The nanobody in this study covered a helical face of a DUF2508 domain-containing protein from Bacillota. That surface mixes exposed hydrophobic side chains with acidic and basic ones, offering both packing and charge pairing. All structures and outcomes here were computed, not measured: each change in binding reflects how a structure prediction model judged that variant's interface.

Target sequence: MAKKCNGDRPKKDDKSILKEIEEAKEELQIAEKAFQWAKNEPEEIDAAIARLEAAMIRYNVLIRKAKDMGIKKEIWPQ

Starting nanobody: QVQLVESGGGLVQAEGSLRLSCLVSGDVFRLYFMGWYRQAPGKQREFVARIFADGSINYADSVRGRFTISKDNSKKTLYLQMGSLQPEDTAVYYCRLLANNIYWGQGTQVTVSS

Co-folded model of the target and the binder:
């Protein structure tokens, strides 16, 4: 039987982690913009770097979890 | 994949100089900065110097005027020229890249004797 492109929704747990991934991507984008702004702000640069690192770590953890759950979303950014 | 290999550490007398090198292998993209950190015995790892993708540079106050960070893009190498070394500069020095991921080297020992 050939698999069709519609009708299969992720399991409940799959939808939850996909939502978390999307939220983590949004935070990563925000953290990157904050970093670019903070390069010329000596009092802000260390905090902006820490925020960017945390966002990257969170995103990478979520991507690994999704792969471990067998989620096959081909457009994972990296 | 991406690897960072530090070299150039060693034992040096106070007021001496060393140049650390960090060879970057693999393809790095979305670079934010490259930098040096250090960890002295019994202390937390601390920032030393960084060079941003646009070429601007930050130094920790404790090394400003004595250390110079630079890079050679053709050799894919980050440098730290350390001058006027003091015993307080004794530490393991780590190369770091913040880019598409967070990368750390394994570290190179610098020991400054009185």
């Amino acid at each position: 039987m050939a698999k069709k492109c519609n009708g299969d929704r992720p399991k409940k747990d799959d939808k939850s982690i996909l939502k978390e991934i999307e939220e983590a991507k949004e935070e990563l984008q925000i953290a990157e913009k904050a970093f670019q702004w903070a390069k010329n702000e000596p009092e802000e640069i260390d905090a902006a770097i820490a925020r960017l690192e945390a966002a990257m770590i969170r995103y990478n953890v979520l991507i690994r979890k999704a792969k471990d759950m067998g989620i096959k979303k081909e457009i994972w950014p990296q | 994949q991406v690897q960072l290999v530090e070299s150039g550490g060693g034992l040096v007398q106070a007021e001496g100089s060393l140049r650390l090198s960090c060879l970057v292998s693999g393809d790095v993209f979305r670079l934010y900065f490259m930098g040096w950190y250090r960890q002295a015995p019994g202390k937390q790892r601390e920032f030393v110097a960084r060079i941003f993708a646009d070429g601007s540079i930050n130094y920790a106050d404790s090394v400003r005027g004595r250390f110079t960070i630079s890079k050679d893009n053709s050799k894919k190498t980050l440098y730290l020229q350390m001058g006027s070394l003091q015993p307080e500069d004794t530490a393991v020095y780590y190369c770091r890249l913040l880019a598409n991921n967070i990368y750390w080297g394994q570290g190179t020992q610098v020991t400054v004797s009185s």

Residues are numbered sequentially along each chain, not by an antibody scheme. In the starting model, the binder's CDR1 and CDR2 gathered around the target's Phe35, while CDR3 lay over the target's Leu52, Met56 and Ile57. Each new design was made from the best so far, called the working design, and compared with it.

## Design 1: F29S+F52Y+D54W

In the binder's CDR1, Phe29 only grazed the target's Gln78. In CDR2, Phe52 packed against the target's Phe35, Lys39 and Ile45, and Asp54 formed a salt bridge with Lys39. Together, the three mutations were expected to improve binding, and this became the working design.

Ser29 made no steady contact, Tyr52 kept Phe35 and Ile45, and Trp54 traded the salt bridge for packing on Phe35, Lys39 and Ile45. Elsewhere, the binder's Arg30 paired with the target's Glu32, and its Tyr32 reached the target's Met56. With three changes at once, no single one could take the credit.

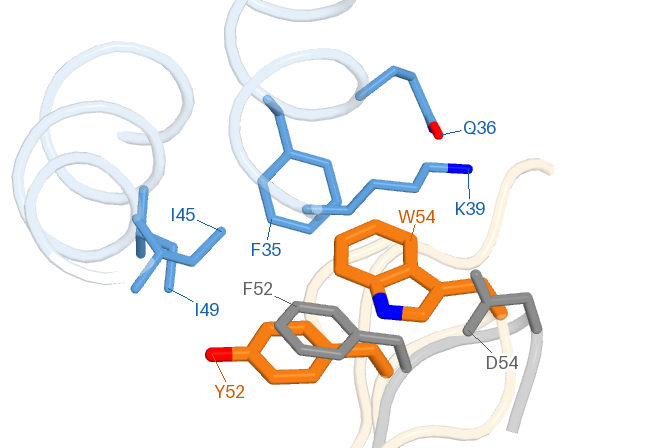
F52Y and D54W, with old side chains in gray, new ones in orange, and the target's Phe35, Gln36, Lys39, Ile45 and Ile49 in blue. Throughout, dashed lines are the polar contacts of just the one model drawn; the text counts only contacts that most of the models share.

## Design 2: A99L

The binder's Ala99, in CDR3, made only glancing contact with the target's Met56. Relative to the working design, A99L made the predicted interaction much weaker, and it was dropped.

The model could not place this binder with confidence, so there were no new contacts to read. The loop may have needed a small residue here, but the contacts did not explain the loss.

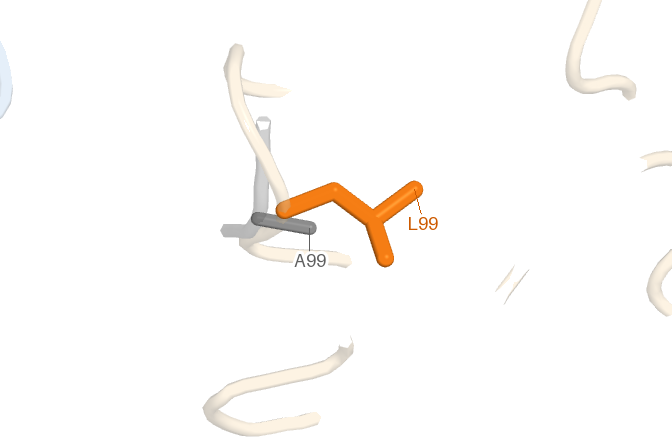
A99L laid onto the earlier design's pose, with no target residue close enough to be drawn.

## Design 3: R96F

Arg96, at the base of the binder's CDR3, formed a salt bridge with the target's Glu53. R96F was predicted to be strongly unfavorable and was not kept.

No reliable pose emerged. A phenyl ring offers a carboxylate neither a positive charge nor a hydrogen bond donor, so Glu53 would probably have been left without a partner.

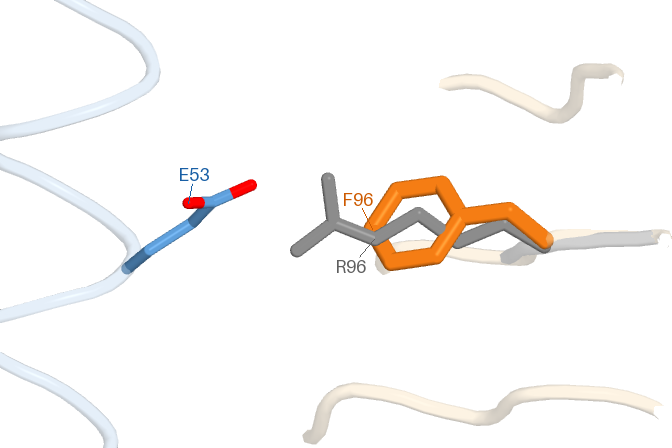
R96F laid onto the earlier design's pose, beside the target's Glu53.

## Design 4: W54I

Trp54 in the binder's CDR2 rested on the target's Phe35, Lys39 and Ile45. With W54I, the predicted affinity fell sharply, and Trp54 stayed.

The binding mode became uncertain. Isoleucine has neither tryptophan's broad ring nor the original aspartate's charge, so it may have had no good way to engage Lys39. Its branching close to the backbone could also have strained the loop.

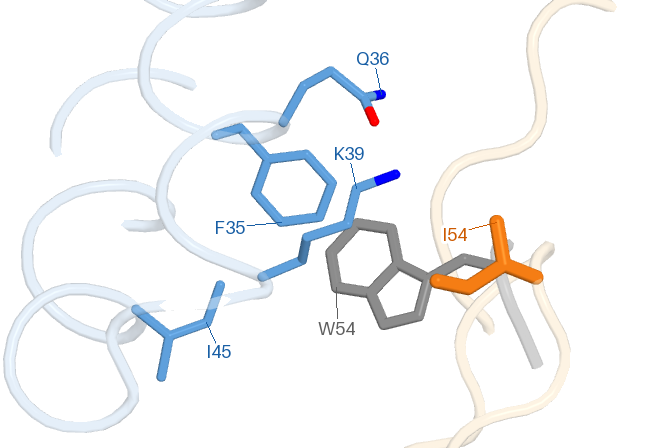
W54I laid onto the earlier design's pose, with the target's Phe35, Gln36, Lys39 and Ile45.

## Design 5: R50Q

The binder's Arg50, in CDR2, did two jobs, forming a salt bridge with the target's Asp46 and packing on Ile49. R50Q was expected to weaken binding greatly and was set aside.

Gln50 merely brushed Ile49 and made no contact with Asp46. Glutamine is polar, but it is neutral and shorter than arginine, which likely cost it both jobs.

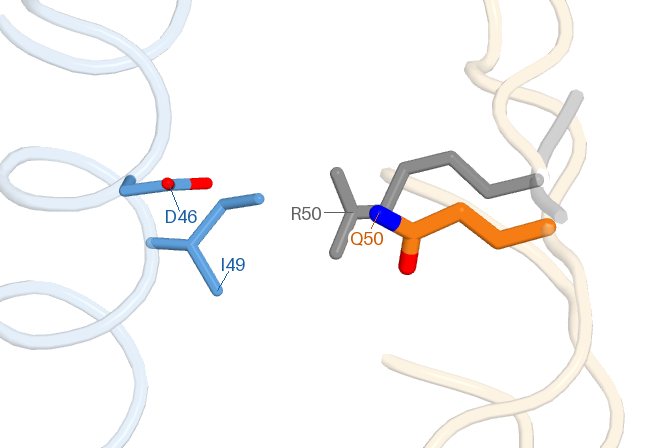
R50Q, with the target's Asp46 and Ile49.

## Design 6: Y32R

Both chains have an interface residue numbered 32. The binder's Tyr32, in CDR1, hydrogen-bonded to the target's Glu32 and packed on that residue, Phe35, Leu52 and Met56. Compared with the working design, Y32R made the modelled interaction weaker, so tyrosine remained.

Arg32 formed a salt bridge with the target's Glu32 and still packed on Phe35 and Leu52, but it lost Met56. The binder's Tyr52 also picked up the target's Ile49. The new charge pair apparently did not make up for the ring's wider coverage.

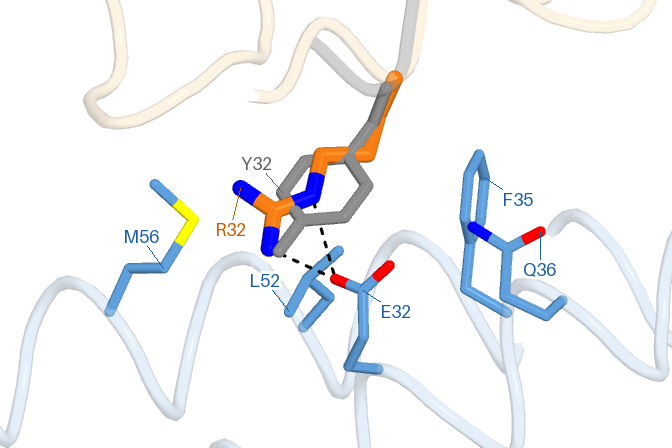
Y32R, with the target's Glu32, Phe35, Gln36, Leu52 and Met56.

## Design 7: R96L

This design returned to the binder's Arg96, the salt-bridge partner of the target's Glu53. The prediction for R96L was strongly unfavorable, and the mutation was discarded.

As with phenylalanine, the model found no pose it could trust. An aromatic and an aliphatic replacement had now fared alike, which pointed to the missing charge more than to any particular shape.

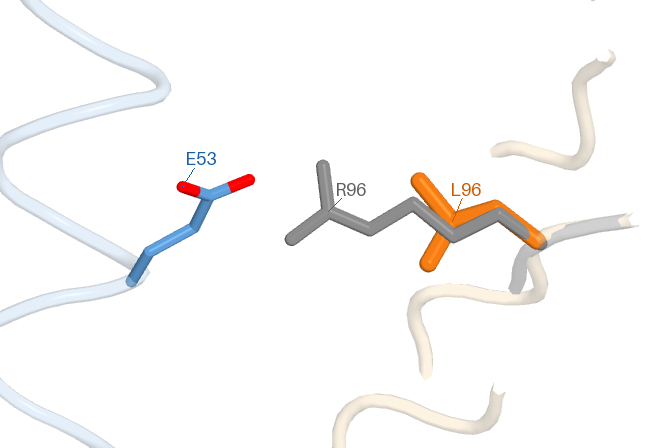
R96L laid onto the earlier design's pose, beside the target's Glu53.

## Design 8: R96K

The binder's Arg96, still paired with the target's Glu53, was next changed to lysine. With R96K, the computed affinity rose, and this became the working design.

Lys96 kept the salt bridge, supporting the idea that positive charge was what this position needed. The contacts did not show why lysine outdid arginine, though its smaller charged tip may have fitted more easily.

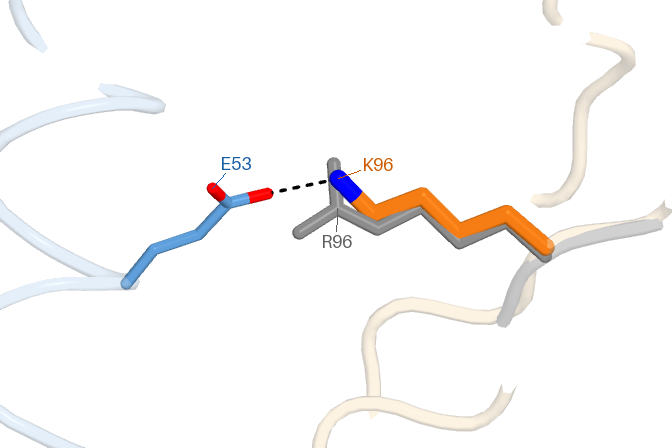
R96K, beside the target's Glu53.

## Design 9: Y32L

The binder's Tyr32 still spanned the target's Glu32, Phe35, Leu52 and Met56, with a hydrogen bond to the glutamate. Y32L was expected to weaken binding severely and was not carried forward.

Leu32 held on to Phe35 and Leu52 but lost the target's Glu32 and Met56. Hydrophobicity alone seemed insufficient at a spot bordered by both nonpolar and acidic side chains.

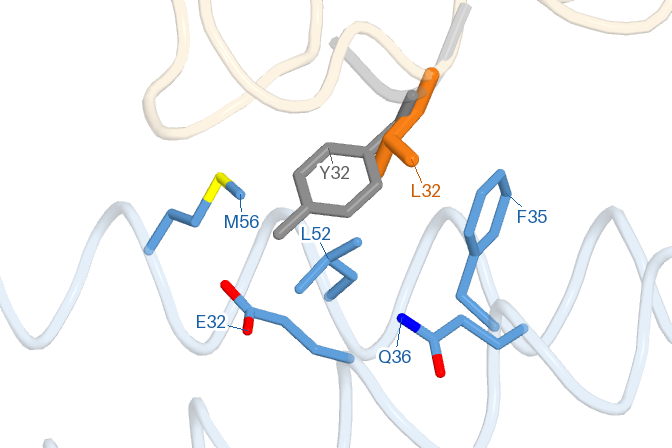
Y32L, with the target's Glu32, Phe35, Gln36, Leu52 and Met56.

## Design 10: Y32N

Here asparagine replaced the binder's Tyr32, the ring lying between the target's Glu32 and its hydrophobic patch. Relative to the working design, Y32N made the predicted interaction weaker, and it too was dropped.

Asn32 touched only Phe35, while the binder's Ile102 gained packing on the target's Met56. Asparagine was probably too short to cover the patch. It nevertheless cost less than leucine, a difference its own contacts did not explain.

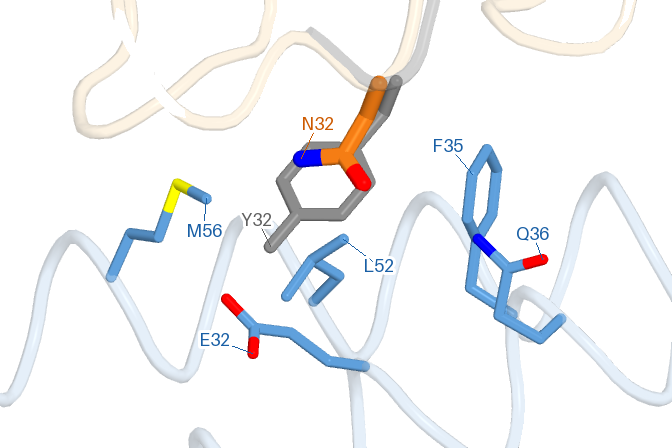
Y32N, with the target's Glu32, Phe35, Gln36, Leu52 and Met56.

## Design 11: Y32F+Y52M+L98R

One residue changed in each binder loop. Tyr32 had hydrogen-bonded to the target's Glu32 and packed on Phe35, Leu52 and Met56; Tyr52 had lain against Phe35 and Ile45; and Leu98 had covered Leu52, Glu53 and Met56. The combination was computed to be highly unfavorable, and none of it was kept.

The model gave no dependable placement. The mutations removed a hydroxyl, took away an aromatic ring and put a charge onto a largely nonpolar patch. Any of these could have contributed, so the result said little about Y32F alone.

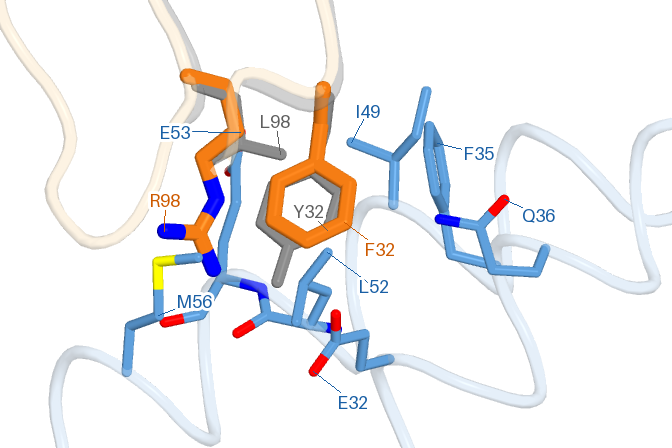
Y32F and L98R laid onto the earlier design's pose, with the target's Glu32, Phe35, Gln36, Ile49, Leu52, Glu53 and Met56.

## Design 12: Y32E

Glutamate was next tried in place of the binder's Tyr32, which had contacted the target's Glu32, Phe35, Leu52 and Met56. With Y32E, the predicted affinity fell steeply, leaving the working design unchanged.

The new side chain packed on Phe35 and hydrogen-bonded to the target's Gln36, but it sat close to the like charge of the target's Glu32. The binder's Phe33 lost Phe35, although its Ile102 gained Met56. Repulsion probably compounded the loss of the ring.

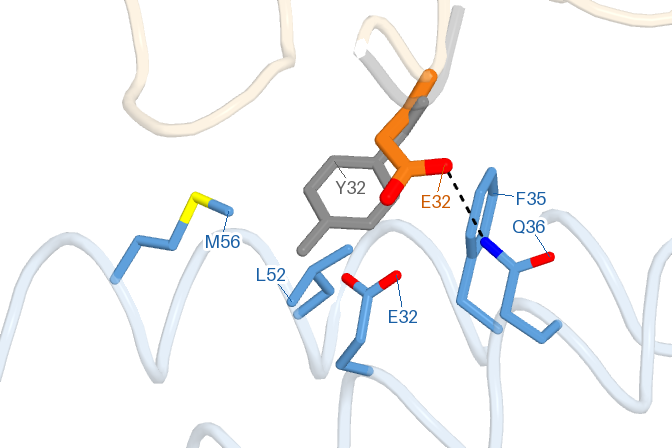
Y32E, with the target's Glu32, Phe35, Gln36, Leu52 and Met56.

## Design 13: K96H

The binder's Lys96 held the salt bridge to the target's Glu53. K96H was expected to weaken binding substantially, so lysine stayed.

His96 made a hydrogen bond to Glu53 instead, and the pose shifted. Histidine is shorter and mostly uncharged at neutral pH. Taken together, the variants here suggested that Glu53 needed a long, positively charged partner.

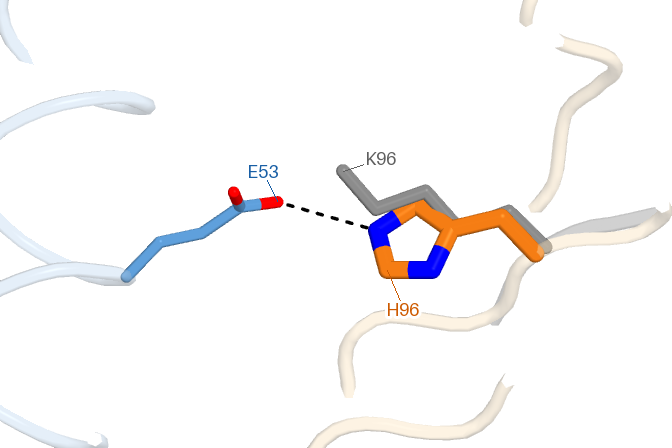
K96H, beside the target's Glu53.

## Design 14: Y52R

Tyr52 in the binder's CDR2 packed on the target's Phe35 and Ile45. Against the working design, Y52R made the computed interaction weaker and was not adopted.

Arg52 kept both contacts and added hydrogen bonds to the target's Asn40 and the backbone of Ala38. The binder's Asn58 also bonded to Asn40, while its Trp54 exchanged the target's Lys39 for Gln36. Extra hydrogen bonds did not make a better design, perhaps because a ring suited this patch better or because arginine brought positive charge near Lys39.

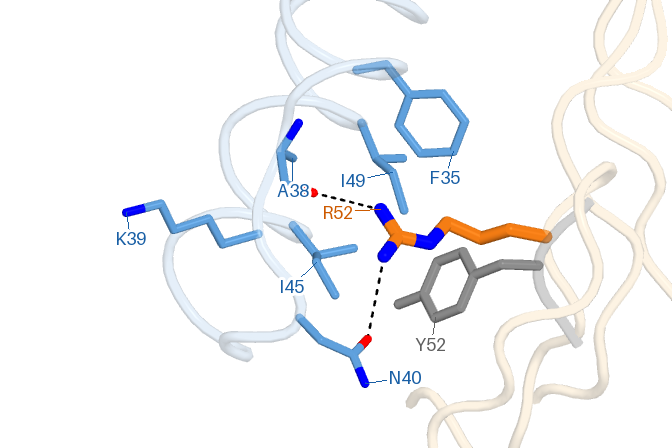
Y52R, with the target's Phe35, Ala38, Lys39, Asn40, Ile45 and Ile49.

## Design 15: F33I+Y52R+L98A

The binder's Phe33, in CDR1, packed on the target's Phe35 and Ile49. Its Tyr52 touched Phe35 and Ile45, and its Leu98 touched Leu52, Glu53 and Met56. This set of mutations was predicted to be very unfavorable and was discarded.

The binder adopted a different pose, with Ile33 on the target's Glu32, Arg52 salt-bridged to that same glutamate, and Ala98 on Phe35. Y52R alone had cost less, so trimming the two hydrophobic residues probably added to the loss, though their separate effects were unknown.

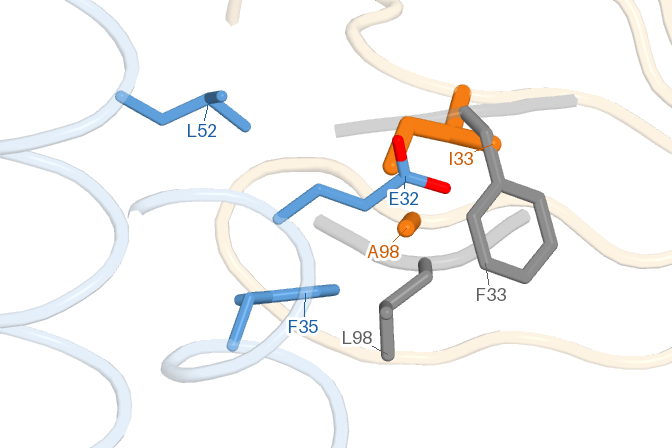
F33I and L98A, with the old binder laid onto the new pose and the target's Glu32, Phe35 and Leu52 drawn.

## Design 16: W54D

In the working design, the binder's Trp54 now packed on the target's Phe35 and Lys39. With W54D, which restored the starting residue, the predicted affinity rose, and this became the working design.

Asp54 re-formed the salt bridge with Lys39, and the binder's Tyr52 gained packing on that lysine. The binder's Tyr32 lost its hydrogen bond to the target's Glu32, so that bond seemed dispensable. Pairing with Lys39 apparently served better than covering it with a ring. This hinted that D54W had not driven the gain in design 1, although position 96 had changed in between.

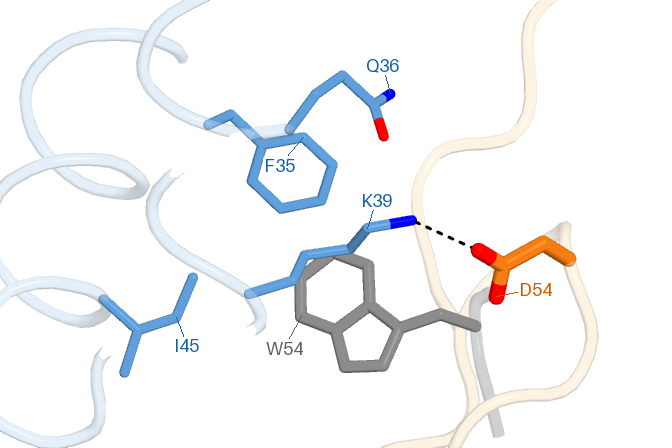
W54D, with the target's Phe35, Gln36, Lys39 and Ile45.

## Design 17: R50N

The binder's Arg50 still bridged to the target's Asp46 and lay across Ile49. R50N was expected to weaken binding greatly, and arginine was retained.

Like glutamine before it, Asn50 lost Asp46 and only skimmed Ile49. Both amides lacked arginine's charge and reach, and these results could not separate the two properties.

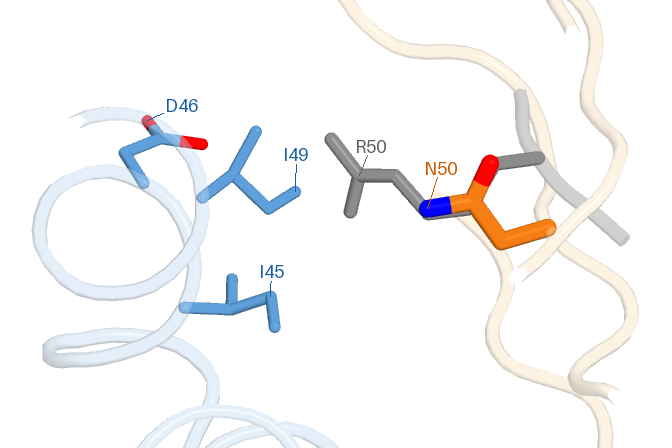
R50N, with the target's Ile45, Asp46 and Ile49.

## What the target wants from a binder

The best design overall was design 16, which differed from the start by F29S+F52Y+R96K. Its interface was modelled with confidence, and its predicted binding was far better than that of the starting nanobody.

Final nanobody: QVQLVESGGGLVQAEGSLRLSCLVSGDVSRLYFMGWYRQAPGKQREFVARIYADGSINYADSVRGRFTISKDNSKKTLYLQMGSLQPEDTAVYYCKLLANNIYWGQGTQVTVSS

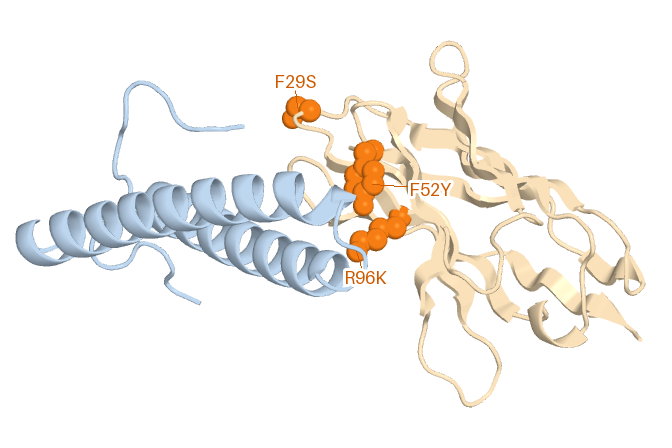
The final complex, with the target in pale blue, the binder in pale orange, and side chains that differ from the start as orange spheres.

The predictions favored three charge pairs: the binder's Arg50 with the target's Asp46, Asp54 with Lys39, and Lys96 with Glu53. Position 96 needed a positive charge, with lysine ahead of arginine. At position 54, aspartate did better than tryptophan, and isoleucine did far worse than tryptophan.

They also favored aromatic rings around the target's Phe35. The binder's Tyr32, which also reached Leu52 and Met56, beat every single replacement tried, and its Tyr52 beat arginine. The binder's Phe33 and Leu98 covered the target's Ile49, Leu52 and Met56, and both looked worth keeping, though neither was changed alone. The binder's Ile102 packing on the target's Glu53 and Ile57, and a backbone hydrogen bond from its Asn100 to the target's Asn60, completed the interface but were never tested.

The predictions argued against neutral residues at binder positions 50 and 96, an acid facing the target's Glu32, leucine in place of Ala99, and giving up a well-packed ring merely to add polar contacts.